The binder covers a stretch of β-sheet, with its adjoining loops, on an archaeal 3-hydroxyacyl-ACP dehydratase, FabZ, an enzyme of fatty acid synthesis. Methionines and a tyrosine give this surface a nonpolar middle, bordered by lysine, arginine and acidic side chains. The binder is an 88-residue minibinder built from three helices. All structures and effects described here are computed by prediction rather than measured.

Target sequence: MRKIDDLKDEKGCLDMNALKQIIPYEYPFLMIDRVEILEKNKIVAIKNVTANEEFFKGHFAGFPIMPGALIVEGMGQAGTLLVRYNLENHYEKDVLAYKIREAKFKEPVFPGMQIKYELALMGQDERGAMLTAVASVNGKEVAEAQMMLAVVSRRDFRSKYSPVYK

Starting binder sequence: SEDDNKEPADLTDANIRRQAKRIVKKHFALVEPTVKNVELSIKVIEIFLQPDDEEAFDEDLEKYFQKLAKFGLEIQKELLKEAKKADQ

The predicted pose of the binder on its target:
Amino acid sequence: MRKIDDLKDEKGCLDMNALKQIIPYEYPFLMIDRVEILEKNKIVAIKNVTANEEFFKGHFAGFPIMPGALIVEGMGQAGTLLVRYNLENHYEKDVLAYKIREAKFKEPVFPGMQIKYELALMGQDERGAMLTAVASVNGKEVAEAQMMLAVVSRRDFRSKYSPVYK
Amino acid sequence: SEDDNKEPADLTDANIRRQAKRIVKKHFALVEPTVKNVELSIKVIEIFLQPDDEEAFDEDLEKYFQKLAKFGLEIQKELLKEAKKADQ
């Protein structure tokens, strides 16, 4: 297994191919395109919002605006990466949204905009983490939230909910 | 002897308080414990301690997180007092 730091380029960034080796998301649900900064206590991630996004087909007819829930999903994807960066054997874990608090949506996000996600790790142990999250476009805040993510054994969690055992 | 009638060692108040101290110490090794930074950390913990009446996904995990947050808040309120003294 490659360490997350070994996936960084010479500028310390993670491209989409690196992201897909760390977090268990795939197109079209993958909501971050790259990571510009990854440190023990913070992450800066980028999402380029294009007219080709699948969610614009339904949200809304004749008026494409990014759903606020998917902005928060991008926060969560950046958050799980930051949490995984602080875990031993992160490939053996699932990182799950546990609580999302104080989500605020301040400005709309339209096709052609670039979201910058900035998350700070407020505390973490082997079972979970608390994070703050801000999303901005051109330096103006468009959304914020506070998040608690739970860390569970992948094997134990998935076997408990496996269709074979239900 | 069966341990299923005992509280697991990692869920005792003593163990969770030790974990809270470790987490707070690790955080403020990376973030200077200024009045501003300690106040922000306290505010975030207090948001997660707000009551809700939803059943927890995992009762043991919820108990752990609630105690961890509560002890962490106590520790950080003491740090805030020390940070304020240093500013005077």
């Amino acid at each position: 297994m490659r360490k997350i730091d070994d996936l960084k380029d010479e500028k310390g960034c993670l491209d989409m191919n690196a992201l897909k080796q760390i977090i268990p998301y795939e197109y079209p649900f993958l909501m971050i395109d790259r990571v510009e900064i990854l440190e023990k206590n913070k992450i800066v991630a980028i999402k380029n919002v294009t007219a080709n996004e699948e969610f614009f087909k339904g949200h809304f007819a004749g008026f494409p605006i990014m759903p606020g829930a998917l902005i928060v999903e991008g926060m969560g994807q950046a958050g799980t990466l930051l949490v995984r960066y602080n875990l031993e054997n992160h490939y053996e874990k699932d990182v799950l949204a546990y609580k999302i608090r104080e989500a605020k949506f301040k400005e709309p996000v339209f096709p052609g905009m670039q979201i910058k996600y900035e998350l700070a790790l407020m505390g973490q142990d082997e079972r979970g983490a608390m994070l703050t999250a801000v999303a901005s476009v051109n330096g103006k805040e468009v959304a914020e939230a506070q998040m608690m993510l739970a860390v569970v054994s992948r094997r134990d969690f998935r076997s408990k909910y496996s269709p074979v055992y239900k | 002897s069966e341990d299923d009638n005992k509280e697991p060692a990692d869920l005792t108040d003593a163990n969770i308080r030790r974990q809270a101290k470790r987490i707070v110490k690790k955080h403020f090794a990376l973030v200077e414990p200024t009045v501003k930074n300690v106040e922000l950390s306290i505010k975030v913990i207090e948001i997660f301690l707000q009551p809700d009446d939803e059943e927890a996904f995992d009762e043991d995990l919820e108990k752990y997180f609630q105690k961890l947050a509560k002890f962490g808040l106590e520790i950080q309120k003491e740090l805030l007092k020390e940070a304020k003294k240093a500013d005077q």

Each mutant is made from the reference, the best design so far, and compared with it. The starting binder is the first reference.

## Mutant 1: Y64->W

Y64->W is predicted to destabilize the complex strongly. In the reference, Y64 on the binder's third helix lies against target D125 and R127 and hydrogen-bonds to D125. Tryptophan remains aromatic, but it is wider and has no hydroxyl. The mutant cannot be placed reliably on the target, so a lost bond or a poor fit can only be inferred.

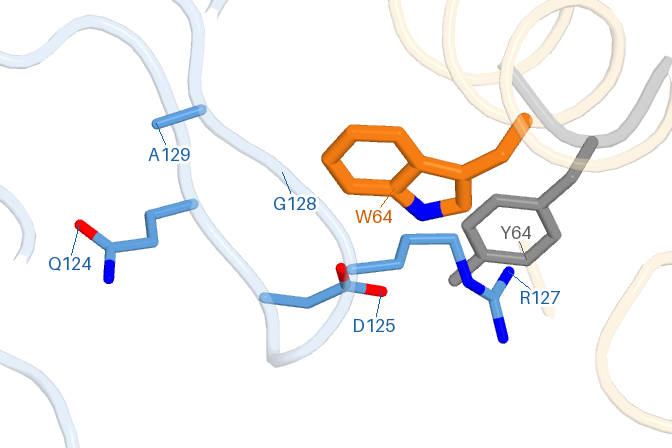
Y64->W near target D125 and R127, with the old side chain in gray, the new one in orange and target residues in blue. Throughout, dashed lines are the polar contacts of just the one model drawn; the text follows the consensus of the predictions, so the two can differ.

## Mutant 2: H27->N

The prediction for H27->N is a large destabilization. H27, on the binder's first helix, rests on target M122 and hydrogen-bonds to its backbone. Asparagine can also form hydrogen bonds, but it is shorter and offers no ring to cover the methionine. That may be the problem, although the mutant yields no dependable arrangement to inspect.

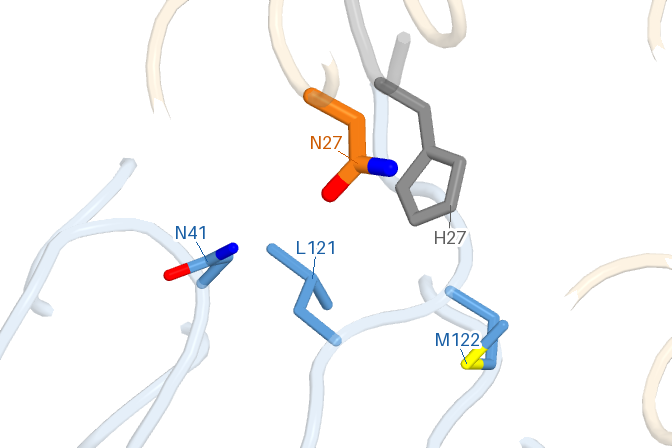
H27->N beside target L121 and M122.

## Mutant 3: Y64->R

Y64->R is also predicted to leave the complex far less stable. Arginine could in principle pair with target D125, but it would bring a positive charge close to target R127, and no convincing binding mode emerges. Taken with the tryptophan mutant, this suggests that the site suits tyrosine's particular combination of a compact ring and a terminal hydroxyl.

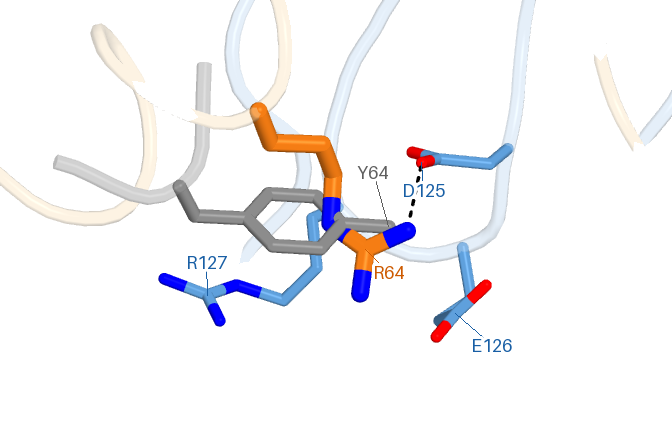
Y64->R with target D125, E126 and R127.

## Mutant 4: V44->F

With V44->F, predicted stability falls sharply. V44 on the binder's second helix makes a nonpolar contact with target M122. Phenylalanine preserves that chemistry but needs much more room. The mutant's position on the target is uncertain, and crowding between helix and sheet is a plausible cause.

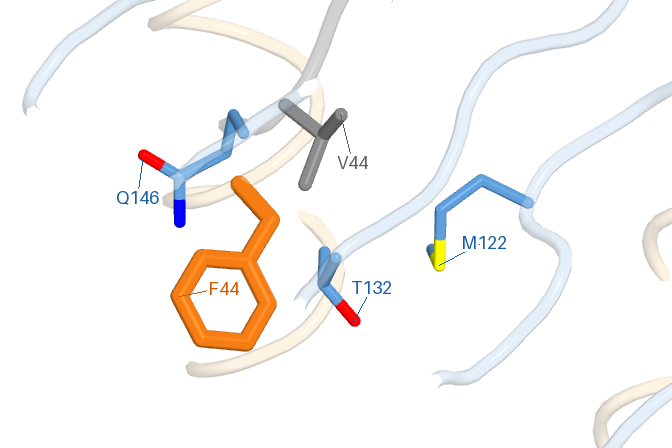
V44->F among target M122, T132 and Q146.

## Mutant 5: E7->A + Q76->N

E7->A + Q76->N is predicted to stabilize the complex and becomes the reference. Position 7 lies in the binder's N-terminal loop and position 76 in its third helix, and neither touches the target consistently before or after. Elsewhere, binder Q19 gains a hydrogen bond to target D125, while binder F57 loses contact with target F157. These small shifts do not clearly explain the gain, and neither mutation can be credited alone.

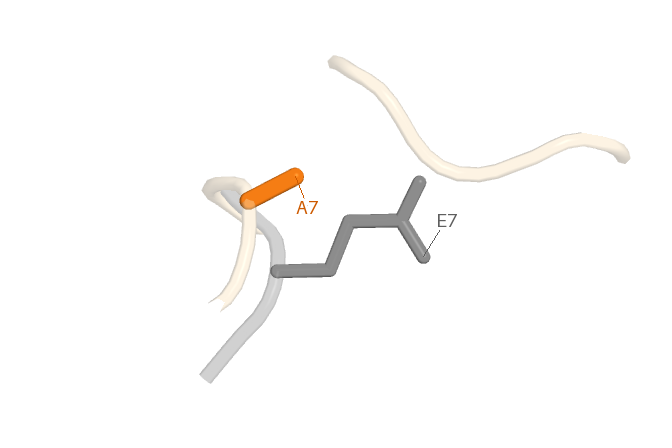
E7->A, with no target residue near enough to be drawn.

## Mutant 6: D52->N

D52->N leaves the predicted stability essentially unchanged. D52, in the loop after the binder's second helix, forms salt bridges with target K99 and R101, whereas the neutral asparagine keeps no lasting contact. The bridges therefore seem dispensable, perhaps because the same loop carries other acidic residues that can face these charges. The reference retains D52.

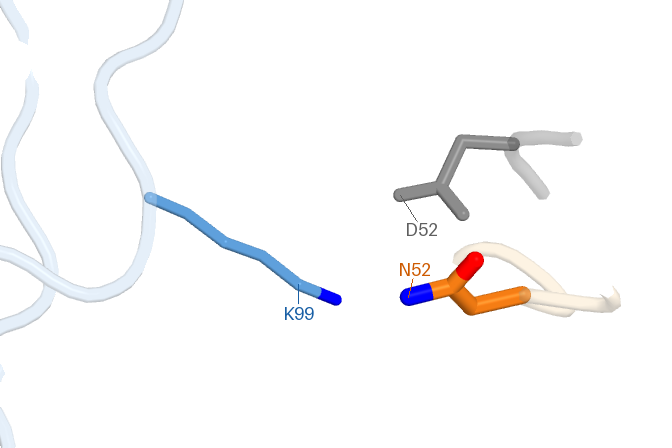
D52->N near target K99, with the old binder laid onto the new pose.

## Mutant 7: L30->R

A severe destabilization is predicted for L30->R. L30, on the binder's first helix, leans against target N41. Arginine replaces a compact nonpolar group with a long, charged one in the vicinity of target K40. Repulsion or extra length could be responsible, but the modelled complex is too uncertain to distinguish them.

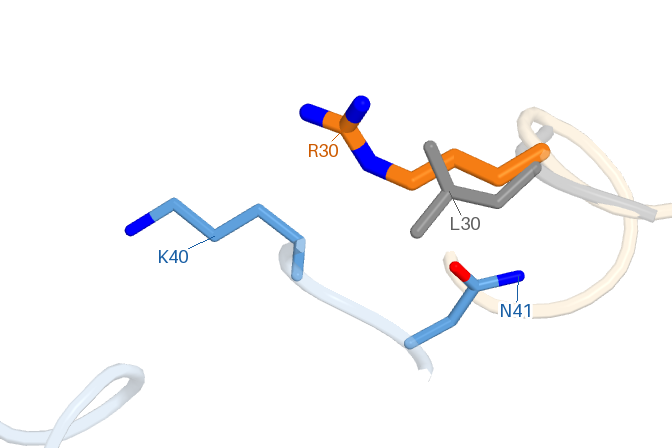
L30->R beside target K40 and N41, with the mutant laid onto the earlier design's pose.

## Mutant 8: I23->Y

I23->Y is predicted to destabilize the complex markedly. I23 on the binder's first helix lies along target G123, Q124 and D125. Because glycine has no side chain, the helix can approach the strand closely here, and a tyrosine ring probably exceeds the available space. Again, the mutant has no well-defined placement.

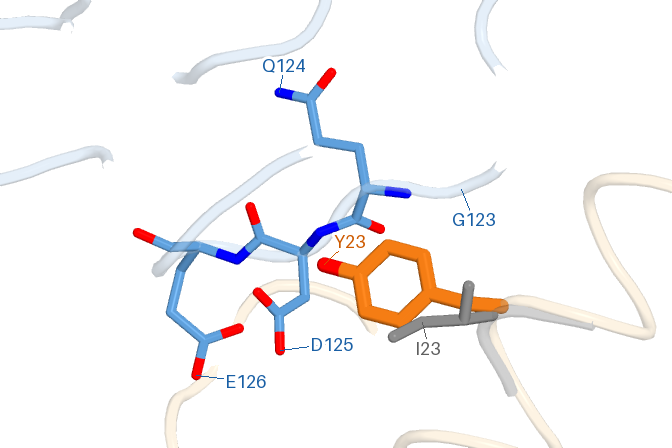
I23->Y over target G123, Q124 and D125, with the mutant laid onto the earlier design's pose.

## Mutant 9: E55->P

Predicted stability rises with E55->P, and the mutation is carried forward. Neither glutamate nor proline makes a persistent contact with the target, so the contacts offer no explanation. Position 55 sits in the loop joining the binder's second and third helices. Proline restricts backbone rotation and may help hold this loop in a shape that suits the surface around target Y98.

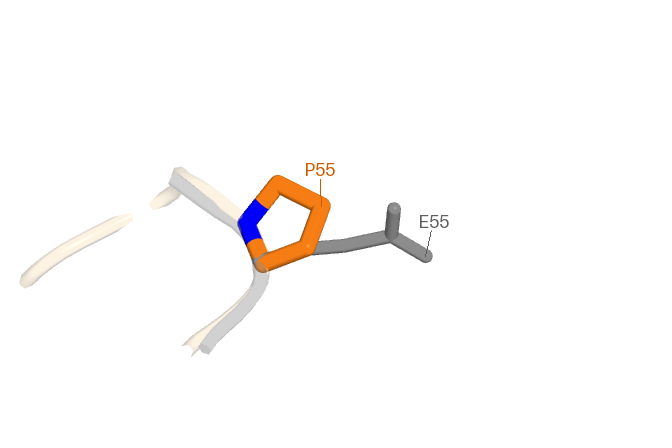
E55->P, with no target residue within drawing range.

## Mutant 10: H27->F

H27->F is predicted to destabilize the complex. Phenylalanine covers target M122, as histidine does in the current reference. Binder V44 gains contact with target T132, but binder Q19 loses its hydrogen bond to target D125, and binder F48 parts from target K99. Since asparagine also fares poorly, the position appears to prefer a small polar ring over either polarity or aromaticity alone.

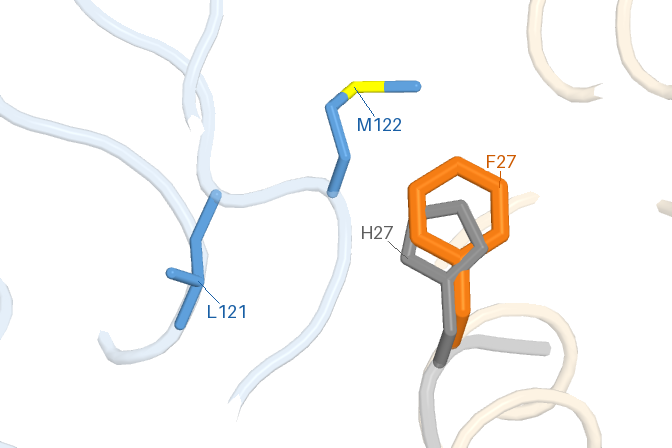
H27->F next to target L121 and M122.

## Mutant 11: F57->I + F65->L

The pair F57->I + F65->L lowers the predicted stability. In the binder's loop, F57 touches target L96, Y98 and F157, while isoleucine keeps Y98 and otherwise reaches only A150. On the third helix, F65 spans target Y98, R127, G128 and M148, and leucine gives up the last two.

Binder F48 also loses target R101 and Q146, and new contacts from binder N5 do not compensate. The smaller side chains probably cover the sheet less well, though their separate effects are unknown.

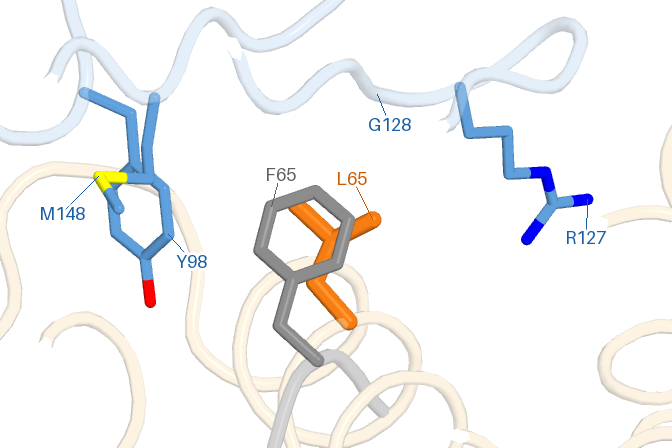
F65->L with target Y98, R127, G128 and M148.

## Mutant 12: F65->H

On its own, F65->H is predicted to destabilize the complex greatly. Histidine still touches target Y98 and M148, and it adds hydrogen bonds to Y98 and the backbone of target R127. However, binder L61 loses contact with Y98, and binder E62 loses a backbone hydrogen bond to it. Binder A7 newly meets target E126 and R127 without rescuing the design. The site seems to need a large nonpolar ring more than additional hydrogen bonds.

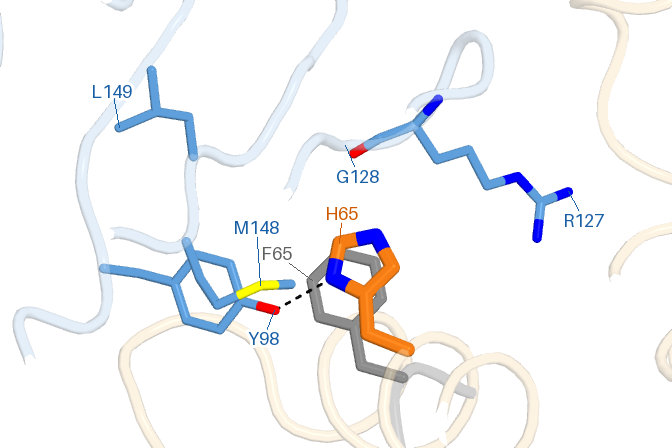
H65, introduced by F65->H, among target Y98, R127, G128 and M148.

## Mutant 13: A69->L

A69->L is predicted to stabilize the complex and joins the reference. Alanine, one helical turn beyond binder F65, makes no regular contact, while leucine just reaches target M130 and M148. Binder V44 now meets M130, binder L11 meets target R127, and the backbone of binder E54 hydrogen-bonds to target K99, although binder Q19 no longer rests against target D125. Leucine's own contact is light, so it may act partly by filling spare room and settling its neighbours.

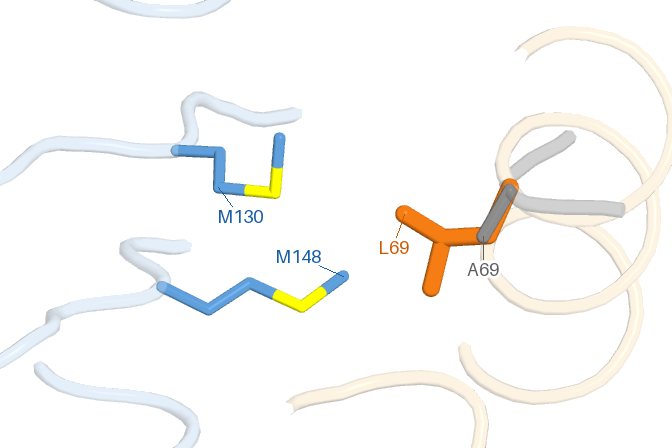
A69->L facing target M130 and M148.

## Mutant 14: K26->S

No appreciable change in stability is predicted for K26->S. K26 on the binder's first helix only grazes target Q124, and the shorter serine loses that touch. Binder L69 sits more firmly against target M130, with no net benefit. The lysine appears to contribute little, and the reference stays as it is.

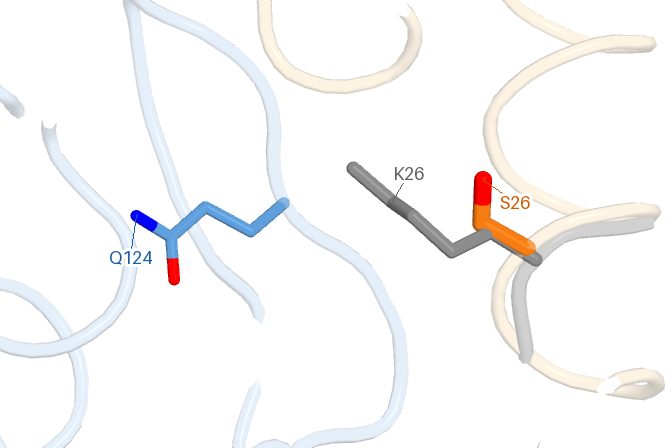
K26->S near target Q124.

## Mutant 15: E62->L

E62->L causes a large predicted destabilization. E62 on the binder's third helix lies against target Y98, hydrogen-bonds to it through both side chain and backbone, and forms a salt bridge with target K99. Leucine only brushes Y98, and the binder shifts on the surface. Binder D52 replaces D53 as a partner of K99, while binder L11 and I47 lose target R127 and Q146, respectively. The glutamate probably helps fix the binder's position through polar bonds that leucine cannot supply.

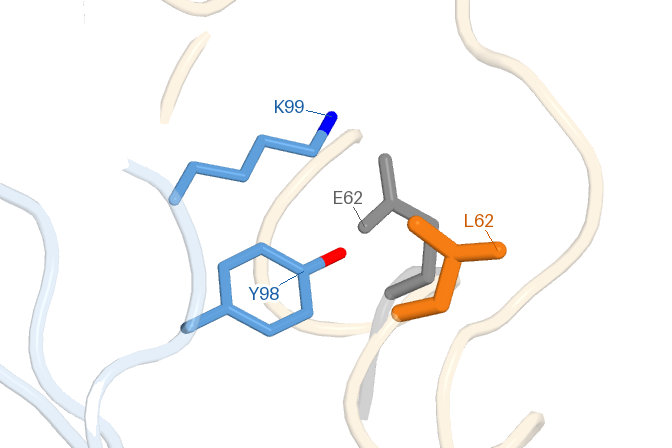
E62->L beside target Y98 and K99.

## Mutant 16: A7->K

A7->K is predicted to be roughly neutral and is not retained. Alanine in the binder's N-terminal loop makes only glancing contact with target R127, and lysine makes none that lasts. Binder Q19 gains a hydrogen bond to target E126 and binder L69 settles onto target M130, while binder L11 loses R127. This peripheral position seems to tolerate either side chain.

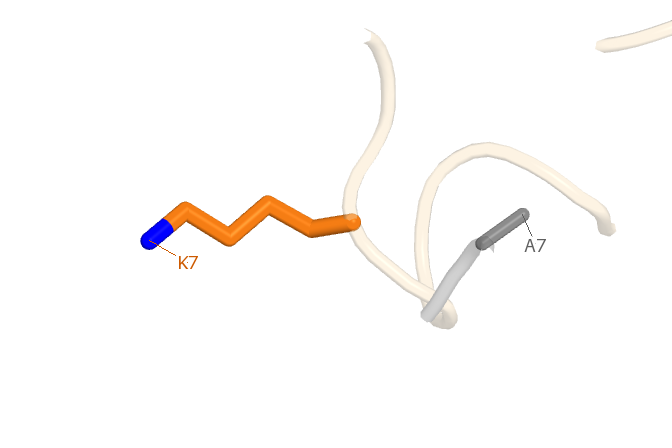
A7->K, with the old binder laid onto the new pose and no target residue close enough to be drawn.

## The final design and the target's preferences

The best design is mutant 13, which carries E7->A + E55->P + A69->L + Q76->N. Its interface is modelled with confidence, and its complex is predicted to be far more stable than the starting one.

Final binder sequence: SEDDNKAPADLTDANIRRQAKRIVKKHFALVEPTVKNVELSIKVIEIFLQPDDEPAFDEDLEKYFQKLLKFGLEINKELLKEAKKADQ

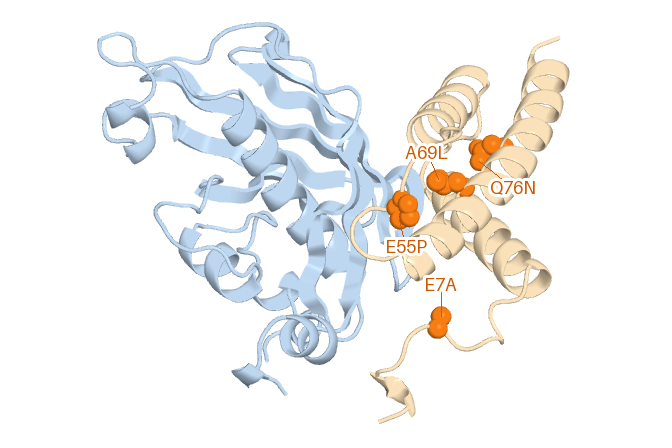
The final complex, with the target in pale blue, the binder in pale orange and side chains that differ from the start as orange spheres.

The predictions favor nonpolar cover over the middle of the sheet: phenylalanine at binder position 65 against target Y98 and M148, and leucine at 69 toward target M130. Binder F48 and F57 extend this cover, although neither was mutated alone. Around it, they favor specific polar partners, namely binder E62 for target Y98 and K99, binder Y64 for target D125, and binder H27 over target M122. Compact aliphatic residues suit binder positions 23, 30 and 44, and proline suits loop position 55.

The predictions disfavor large aromatic rings at binder positions 23 and 44, arginine at 30 or 64, tryptophan at 64, asparagine or phenylalanine at 27, histidine at 65, and replacing the glutamate at 62 with leucine. Binder positions 7, 26 and 52 appear more forgiving. Overall, the modelled gains come from positions with little or no direct contact, while the residues already fitted closely to this target are best preserved.